# Side-chain requirements of a minibinder against a Roadblock/LAMTOR2 domain

An exposed β-strand edge needs hydrogen-bond partners, while the nonpolar face of a neighbouring helix needs shielding from water. The Roadblock/LAMTOR2 domain-containing protein from Steroidobacteraceae presented both demands at one site, bordered by acidic and basic residues, and an 83-residue minibinder was varied against it. All structures and changes in binding came from computation, not measurement.

Target sequence: MATPSPFKPAAVEAAQRHLEAFALGNSDVALTVLTSGDGFEIAAYPAKGPVTARVAAMSSSMQALAQALTREAGLGRNRSLIVETDTGSAIVLDLDDTLPRTSLAVIASNRELLGKLIWASRNLCKQLEKTLGQ

Starting binder: MKIEIRFVELEDENGNPLIEMRLEKEKNSKKTAKEGKGSSPSIERFMEKAKEIGFKSEEMLDLLYELLQDAIKLIEFIEKIFQ

A model of the two together, with the target as the first chain:
């Protein structure tokens, strides 16, 4: 139940506003969640709840496994995980290493080109890095 | 369910390589006729390539298997949301 954040409340509030603006500007996006390294929700749109918590847990687990796999394989650093399905996609992006471990998960339908959504999601990460890094 | 795995090499702003992992559910054109049991051919191909590069750890194989199991759960979740 406790969800400790490594970030100041004002930074978390600003991050939530960025998530909202992103989702409103990209109609295919159903939800976003910003997740700590422990898998806890830092911020979420539309709102923190059972659905966003499940996405946070799944995306955190999968990103950790992907990072472990690529490290053991000697392939370099994994910074992103993209899951494509028949009807939608998940985009999981790590934020900058200079921050406490944090990742962004975006769940969206397949109405727009995935590449465009990935690009937009990377831009959101840059905004979040500025907000969370002060 | 068949899942394709790809590794995409990207560069950061300084030219350092970064890895993007892509997991793609096979397209829906023939799923009802050809869905078989057992491991996916793309998983087997990836595992063979990993062994060829010199990966000797059972831990790596276990990590890959766990990742693919989690991928199945996430794919089912996404498709339920957008059904």
């Amino acid at each position: 139940m406790a969800t400790p954040s490594p970030f100041k409340p004002a930074a978390v509030e600003a991050a939530q506003r960025h998530l909202e603006a992103f989702a409103l500007g990209n109609s295919d996006v159903a939800l976003t969640v910003l997740t700590s390294g422990d898998g806890f929700e830092i911020a979420a749109y539309p709102a923190k709840g059972p659905v966003t918590a499940r996405v946070a847990a799944m995306s955190s687990s999968m990103q950790a496994l992907a990072q472990a796999l690529t490290r053991e394989a000697g392939l370099g650093r994994n910074r992103s995980l993209i899951v494509e399905t028949d009807t939608g996609s998940a985009i999981v992006l790590d934020l900058d290493d200079t921050l406490p471990r944090t990742s962004l998960a975006v769940i969206a339908s397949n109405r727009e080109l995935l590449g465009k959504l990935i690009w937009a999601s990377r831009n959101l990460c840059k905004q979040l890095e500025k907000t969370l890094g002060q | 369910m068949k899942i394709e795995i790809r590794f995409v090499e990207l560069e950061d702003e300084n030219g350092n390589p970064l890895i993007e992992m892509r997991l793609e559910k096979e397209k829906n054109s023939k799923k009802t006729a050809k869905e078989g049991k057992g491991s996916s051919p793309s998983i087997e191909r990836f595992m063979e390539k990993a062994k060829e590069i010199g990966f000797k750890s059972e831990e790596m194989l276990d990590l890959l298997y766990e990742l693919l199991q989690d991928a199945i759960k996430l794919i089912e979740f996404i498709e339920k949301i957008f059904q």

In the starting model, the binder's second strand paired with the target's edge strand around Ser80 to Glu84, and its second helix covered target Met58, Met62, Leu65 and Leu69. Each trial was compared with the current lead, and substitutions were carried forward only where stated. Substituted residues always belong to the binder, and their contact partners to the target.

## Trial 1. Ile5→Asn/Phe7→Thr

Loop residue Ile5 had no stable contact, while Phe7, in the first strand, lay against target Thr70 and Leu75. The pair was predicted to strengthen binding and became the current lead. Asn5 hydrogen-bonded through backbone to target Asp86, Thr7 paired with the Glu84 backbone, and binder Val8 and Glu11 gained contacts along the same edge. The first strand had apparently replaced the second as pairing partner, though neither substitution could be credited alone.

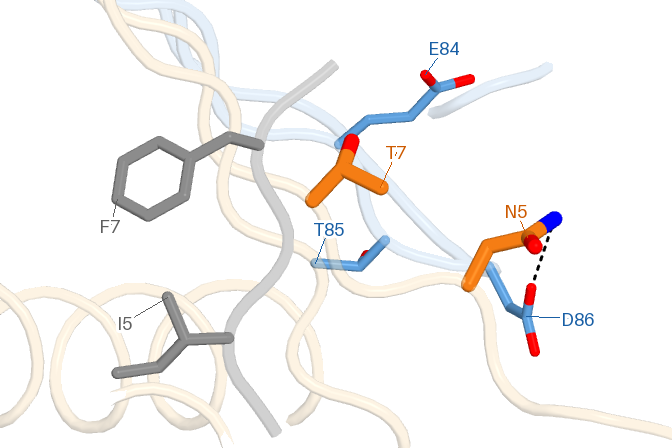
Ile5→Asn/Phe7→Thr near target Glu84, Thr85 and Asp86, with the old binder overlaid on the new pose, old side chains gray, new ones orange and target residues blue. Each close-up shows one of several predicted models, with close polar atoms joined by dashes; the description keeps to bonds found in a majority of the models.

## Trial 2. Leu18→Arg/Phe77→Ser

Leu18, in the second strand, touched target Thr70 and Asn78, and helical Phe77 covered Val51, Val55 and Met58. The calculation strongly disfavored the pair. Arg18 approached target Arg122, while Ser77 only grazed Arg54. Charge repulsion and an uncovered hydrophobic patch probably both contributed.

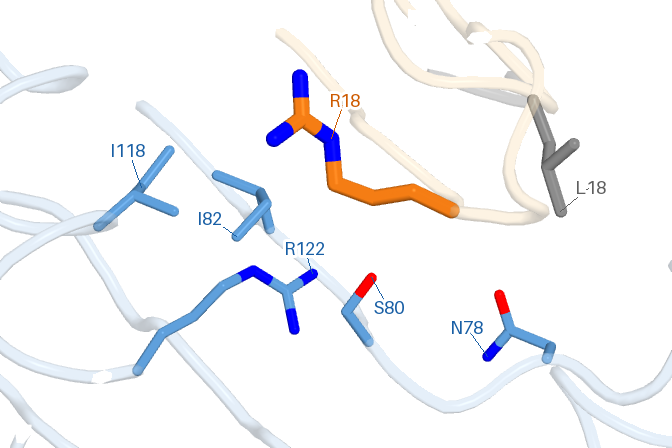
Leu18→Arg, superimposed, with target Asn78, Ser80 and Arg122.

## Trial 3. Asp12→Ile/Leu63→Ser

Loop residue Asp12 skirted target Arg77, Arg79 and Ser80, and helical Leu63 rested on Ala68 and Leu69. Binding was predicted to weaken greatly. Ile12 met target Leu75, Ser63 kept only Leu69, and the binder shifted, losing hydrogen bonds to Glu84 and Asp86. Either the more hydrophobic loop or the reduced helix packing could have displaced it.

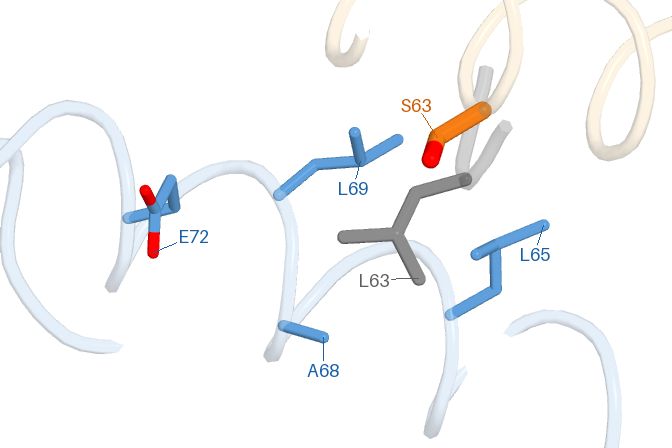
Leu63→Ser beside target Ala68 and Leu69.

## Trial 4. Thr7→Leu/Val8→Ile

In the first strand, Thr7 paired with target Glu84, and Val8 contacted Leu81 and Val83. Predicted binding hardly changed. Leu7 preserved the pairing, as suits a bond between backbones, and Ile8 retained Val83.

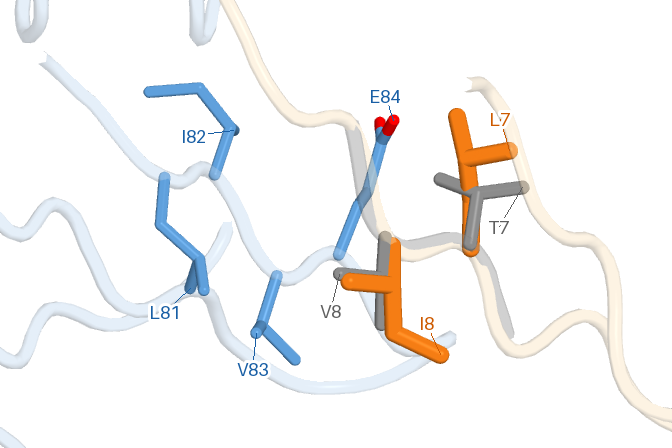
Thr7→Leu/Val8→Ile along target Leu81 to Glu84.

## Trial 5. Glu13→Asp/Asp70→Asn

Loop residue Glu13 leaned on target Arg79, while helical Asp70 hydrogen-bonded to Ser61 and touched Met62. The calculation showed no clear preference. Asp13 formed a salt bridge with Arg79, and Asn70 lost the Ser61 bond. These effects may have cancelled, or both been small.

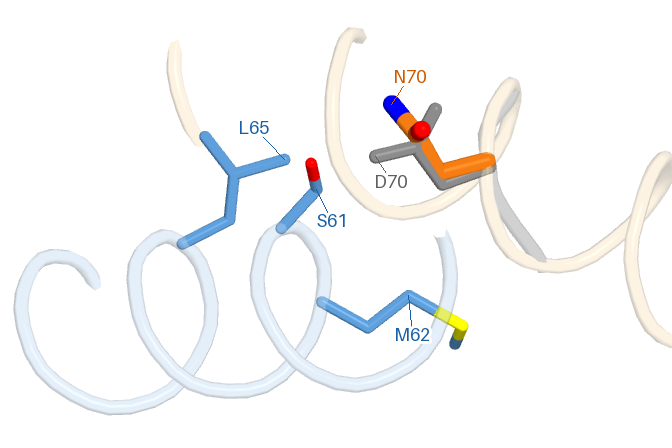
Asp70→Asn beside target Ser61, Met62 and Leu65.

## Trial 6. Val8→Ile/Pro17→Val

Val8 sat against target Leu81 and Val83, whereas loop residue Pro17 had no lasting partner. Modelled binding stayed about level. Ile8 kept both contacts and Val17 gained none, suggesting room for an extra carbon at position 8, although binder Glu11 lost a hydrogen bond to target Ser80.

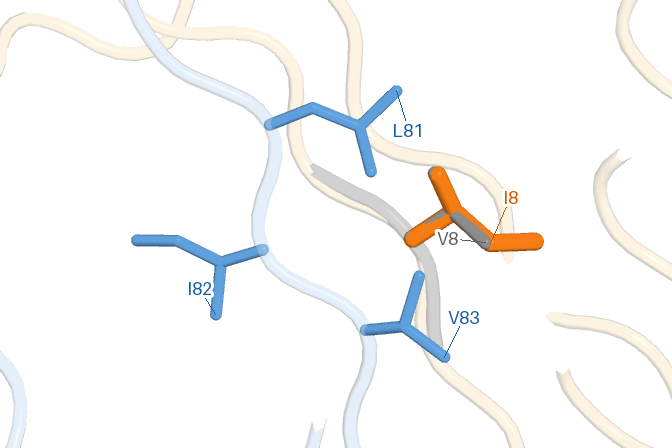
Val8→Ile beside target Leu81, Ile82 and Val83.

## Trial 7. Glu4→Lys/Asn5→Ile

In the N-terminal loop, Glu4 lay near the like-charged target Asp86, to which Asn5 hydrogen-bonded. The pair was neutral in the calculation. Lys4 made backbone hydrogen bonds to Asp86, but Ile5 made only glancing contacts and binder Val8 left target Leu81 and Val83. Poorer strand packing may have offset the relief of repulsion.

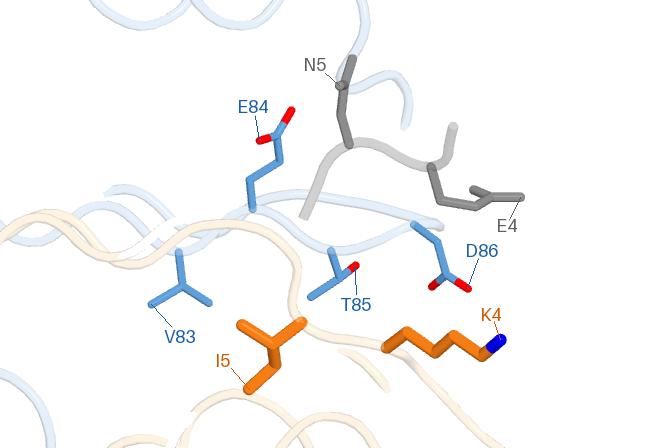
Glu4→Lys/Asn5→Ile, superimposed, along target Val83 to Asp86.

## Trial 8. Val8→Ile/Leu67→Val

Val8 touched target Leu81 and Val83, while helical Leu67 nestled among Met62, Leu65 and Ala66. A large loss of binding was predicted. Ile8 kept Val83, and Val67 touched Ser61, Met62 and Leu65 but no longer reached Ala66. Because Val8→Ile had been tolerated in other pairs, shortening Leu67 was the likelier cause.

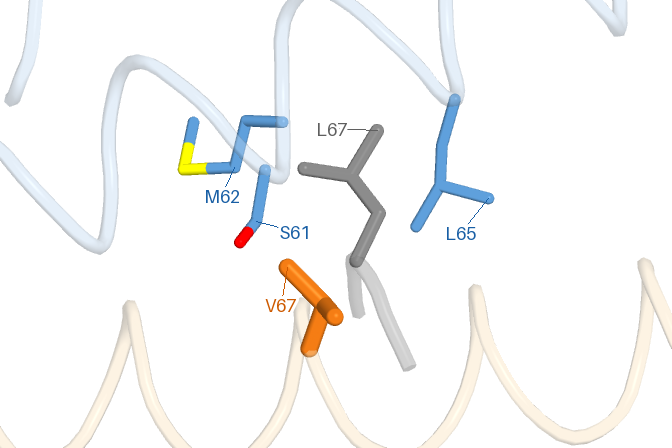
Leu67→Val, superimposed, with target Ser61, Met62 and Leu65.

## Trial 9. Glu59→Asn/Ile78→Trp

At opposite ends of the second helix, Glu59 faced target Glu72, and Ile78 fitted among Val83, Thr85 and Gly88 to Ala90. This combination was heavily disfavored by the calculation. Asn59 hydrogen-bonded to Glu72, but Trp78 exchanged Val83 and Ala90 for Ile107, and binder Phe82 lost target Thr87 and Gly88. The indole was probably too bulky for this site.

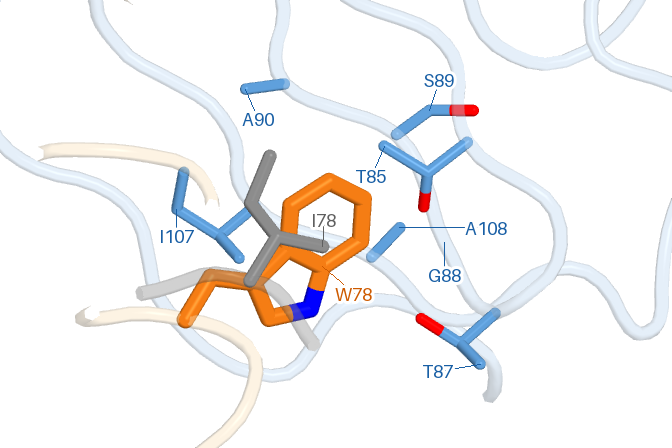
Ile78→Trp among target Thr85, Gly88, Ala90 and Ile107.

## Trial 10. Glu11→Gln/Met60→Asn

Glu11, in the first strand, hydrogen-bonded to target Asn78, Arg79 and Ser80 and formed a salt bridge with Arg122. Helical Met60 touched target Glu72 and Ala73. Predicted affinity remained similar. Gln11 replaced the salt bridge with a hydrogen bond and Asn60 kept both neighbours, so neutral amides apparently sufficed.

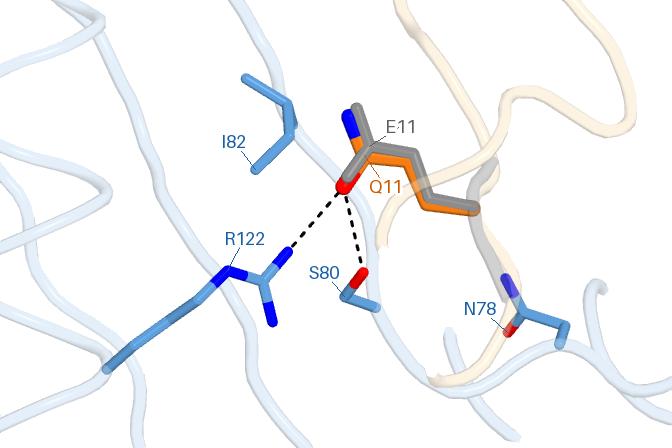
Glu11→Gln with target Asn78, Ser80 and Arg122.

## Trial 11. Thr7→Val/Ile19→Thr

Thr7 paired with target Glu84, and Ile19, in the second strand, spanned Leu69 and Leu75. The substitutions were predicted to weaken binding. Val7 maintained the pairing, whereas Thr19 lost Leu69, and binder Glu11 lost a bond to target Ser80. Reduced hydrophobic coverage at position 19 was a plausible cause.

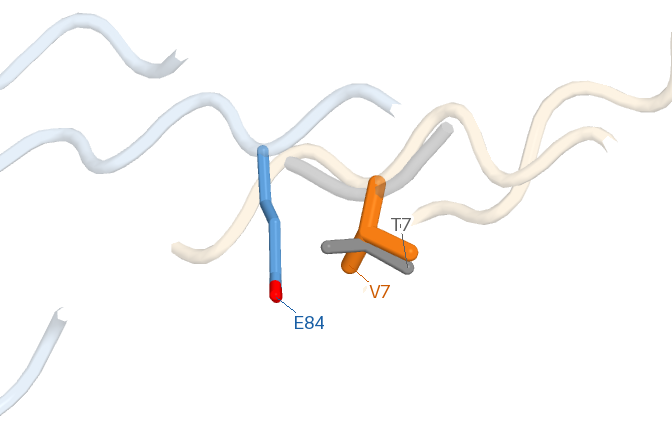
Thr7→Val opposite target Glu84.

## Trial 12. Glu9→Trp/Leu18→His

Glu9, in the first strand, paired with the backbone of target Ile82, and Leu18 contacted Thr70 and Asn78. The calculation placed this variant level with the current lead. Trp9 added packing against Ile82 and Leu114, and His18 reached Leu75 and hydrogen-bonded to Asn78. Binder Glu11 lost bonds to target Asn78 and Ser80, perhaps cancelling these gains.

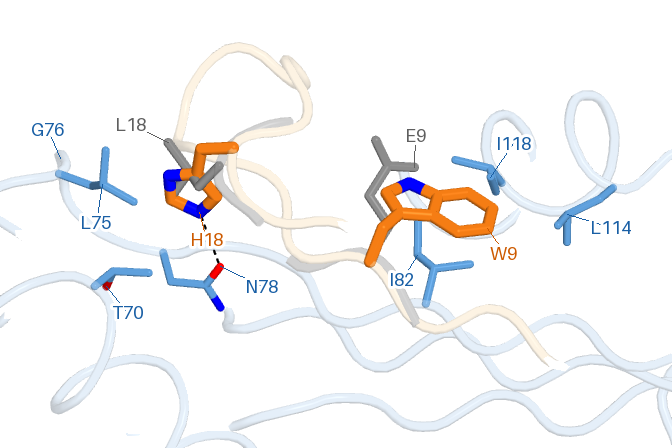
Glu9→Trp/Leu18→His with target Thr70, Asn78, Ile82 and Leu114.

## Trial 13. Arg6→Gln/Glu11→Val

Strand residue Arg6 brushed target Glu84, while Glu11 engaged the edge strand and Arg122. Little change in binding was predicted. Gln6 touched Thr85, and Val11 kept the backbone bonds and met Ile82, although binder Asn5 lost its bond to target Asp86. New packing may have compensated for the missing polar contacts.

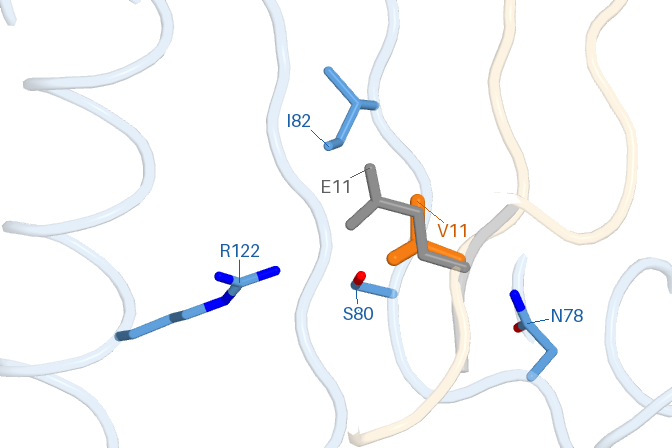
Glu11→Val with target Ser80, Ile82 and Arg122.

## Trial 14. Leu18→Met/Ile19→Arg

Leu18 adjoined target Thr70 and Asn78, and Ile19 covered Leu69 and Leu75. Computed binding weakened sharply. Met18 moved to Leu75, Arg19 found no stable partner, and binder Asn5 and Val8 lost contacts. As in trial 11, a polar residue at position 19 seemed ill suited to the target's leucines.

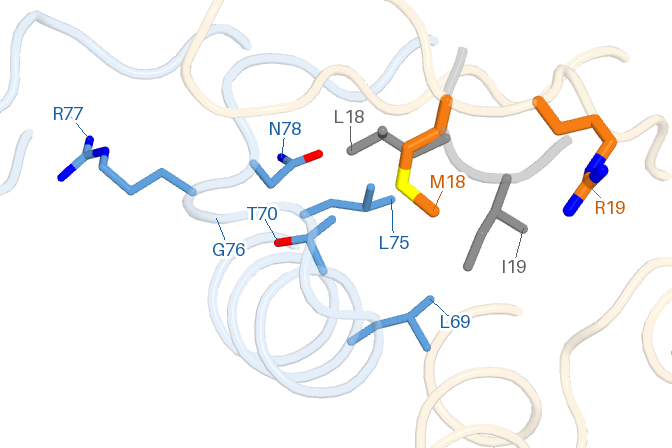
Leu18→Met/Ile19→Arg near target Leu69, Thr70, Leu75 and Asn78.

## Trial 15. Asp12→Ser/Asp70→His

Asp12 lay loosely beside target Arg77, Arg79 and Ser80, and Asp70 engaged Ser61 and Met62. The calculation disfavored the pair by a wide margin. His70 lost Ser61 and touched Met62 and Leu65, while Ser12 met Leu75 and nearby binder residues lost contacts with target Asn78 and Arg79. Loop rearrangement, histidine's bulk or both could have been responsible.

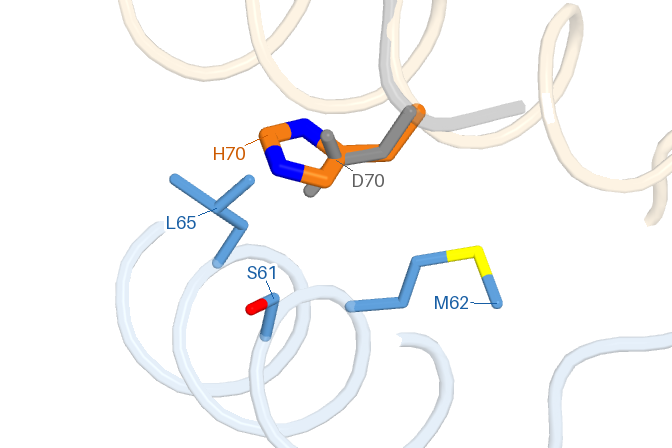
Asp70→His beside target Ser61, Met62 and Leu65.

## Trial 16. Val8→Leu/Asp12→Ala

Val8 rested on target Leu81 and Val83, and Asp12 had only its marginal contacts. Much weaker binding was predicted. Neither new residue held a contact, and interactions with target Asn78 and Arg79 were again lost. Leucine lacks the β-branching that suits strands, but every replacement of Asp12 had also accompanied a large loss, suggesting that aspartate helped shape its loop.

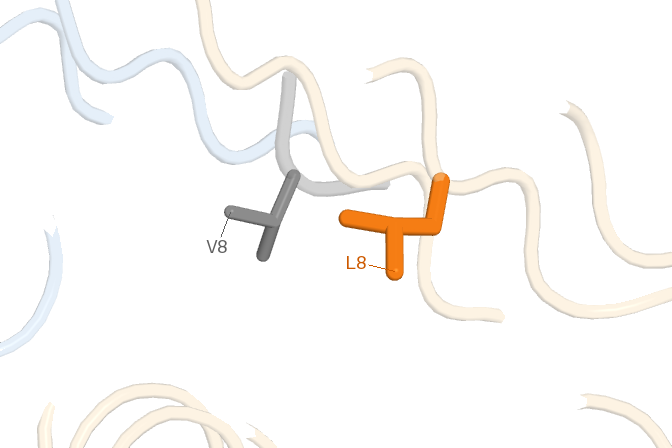
Val8→Leu, superimposed, with no target residue near enough to draw.

## Trial 17. Asn5→His/Ile78→Leu

Asn5 bonded to target Asp86, and Ile78 lay among Val83, Thr85 and Gly88 to Ala90. Predicted binding was essentially unaltered. His5 added backbone pairing with Asp86, while Leu78 kept all of isoleucine's partners and reached Ile107. Unlike tryptophan, a similarly sized aliphatic residue appeared to fit, though the extra contacts brought no evident benefit.

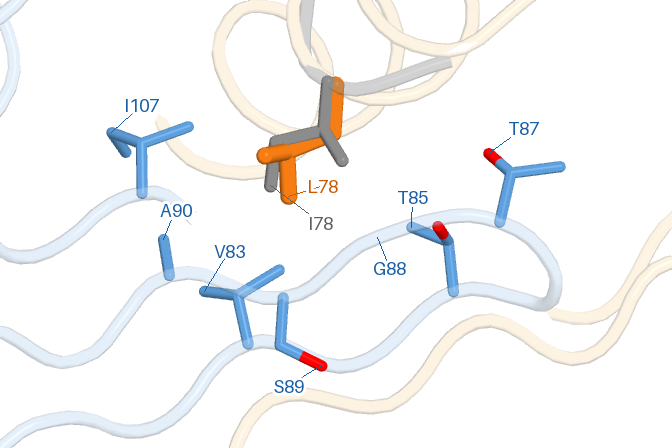
Ile78→Leu among target Val83, Thr85, Ala90 and Ile107.

## Trial 18. Glu4→Val/Glu59→Lys

Glu4 and Glu59 lay near target Asp86 and Glu72, respectively. The calculation favored the pair, which became the current lead. Val4 scarcely contacted Asp86, and Lys59 formed a salt bridge with Glu72. Removing one repulsion and turning another into an attraction probably explained the gain, although their shares were not separated.

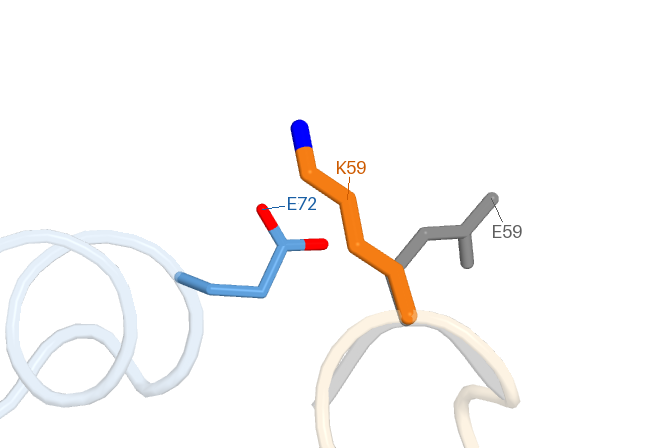
Glu59→Lys facing target Glu72.

## Trial 19. Asp70→Ala/Lys73→Pro

Within the second helix, Asp70 engaged target Ser61 and Met62, and Lys73 grazed Met58. The pair left predicted binding about the same. Both new residues made only faint contacts, and binder Ala71 reached target Met62 while binder Ile75 lost Val83 and Thr85. The Ser61 bond again seemed dispensable. The contacts did not explain the tolerance of proline, which usually disrupts helices.

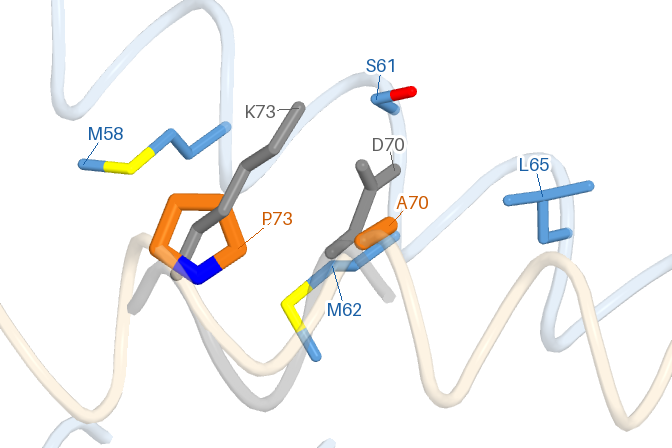
Asp70→Ala/Lys73→Pro beside target Met58, Ser61, Met62 and Leu65.

## The final design and the target's preferences

The best design came from trial 18, carried Glu4→Val/Ile5→Asn/Phe7→Thr/Glu59→Lys, and was predicted to bind more strongly than the start, with a confidently modelled interface.

Final sequence: MKIVNRTVELEDENGNPLIEMRLEKEKNSKKTAKEGKGSSPSIERFMEKAKEIGFKSEKMLDLLYELLQDAIKLIEFIEKIFQ

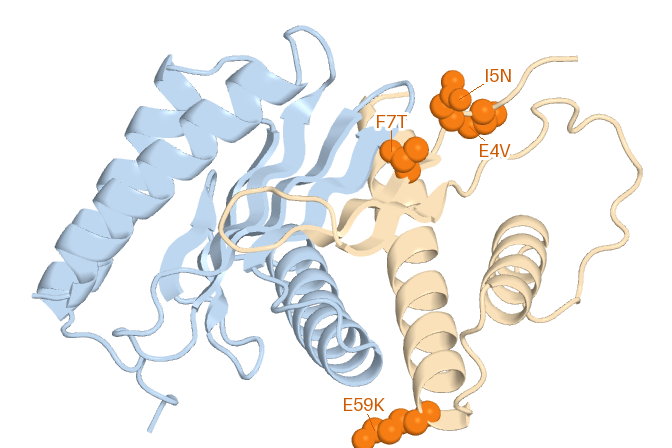
The final complex, with the target pale blue, the binder pale orange and side chains differing from the start as orange spheres.

The predictions favored a binder whose positions 7, 9 and 11 paired with the backbone of the target's edge strand. These positions accepted varied side chains, whereas position 8 appeared to suit valine or isoleucine. Hydrophobic binder residues carried much of the remaining interface: Ile19, Leu63, Leu67 and Phe77 along the target helix, isoleucine or leucine at position 78 against the sheet, and the untested Leu74 and Phe82 nearby. At the rim, the calculation preferred lysine opposite target Glu72 together with an uncharged residue near target Asp86.

Since substitutions came in pairs, individual liabilities remained inferences. The predictions argued against shrinking binder positions 63, 67 or 77, placing polar residues at 19 or tryptophan at 78, bringing arginine close to target Arg122, and replacing binder Asp12 despite its sparse contacts.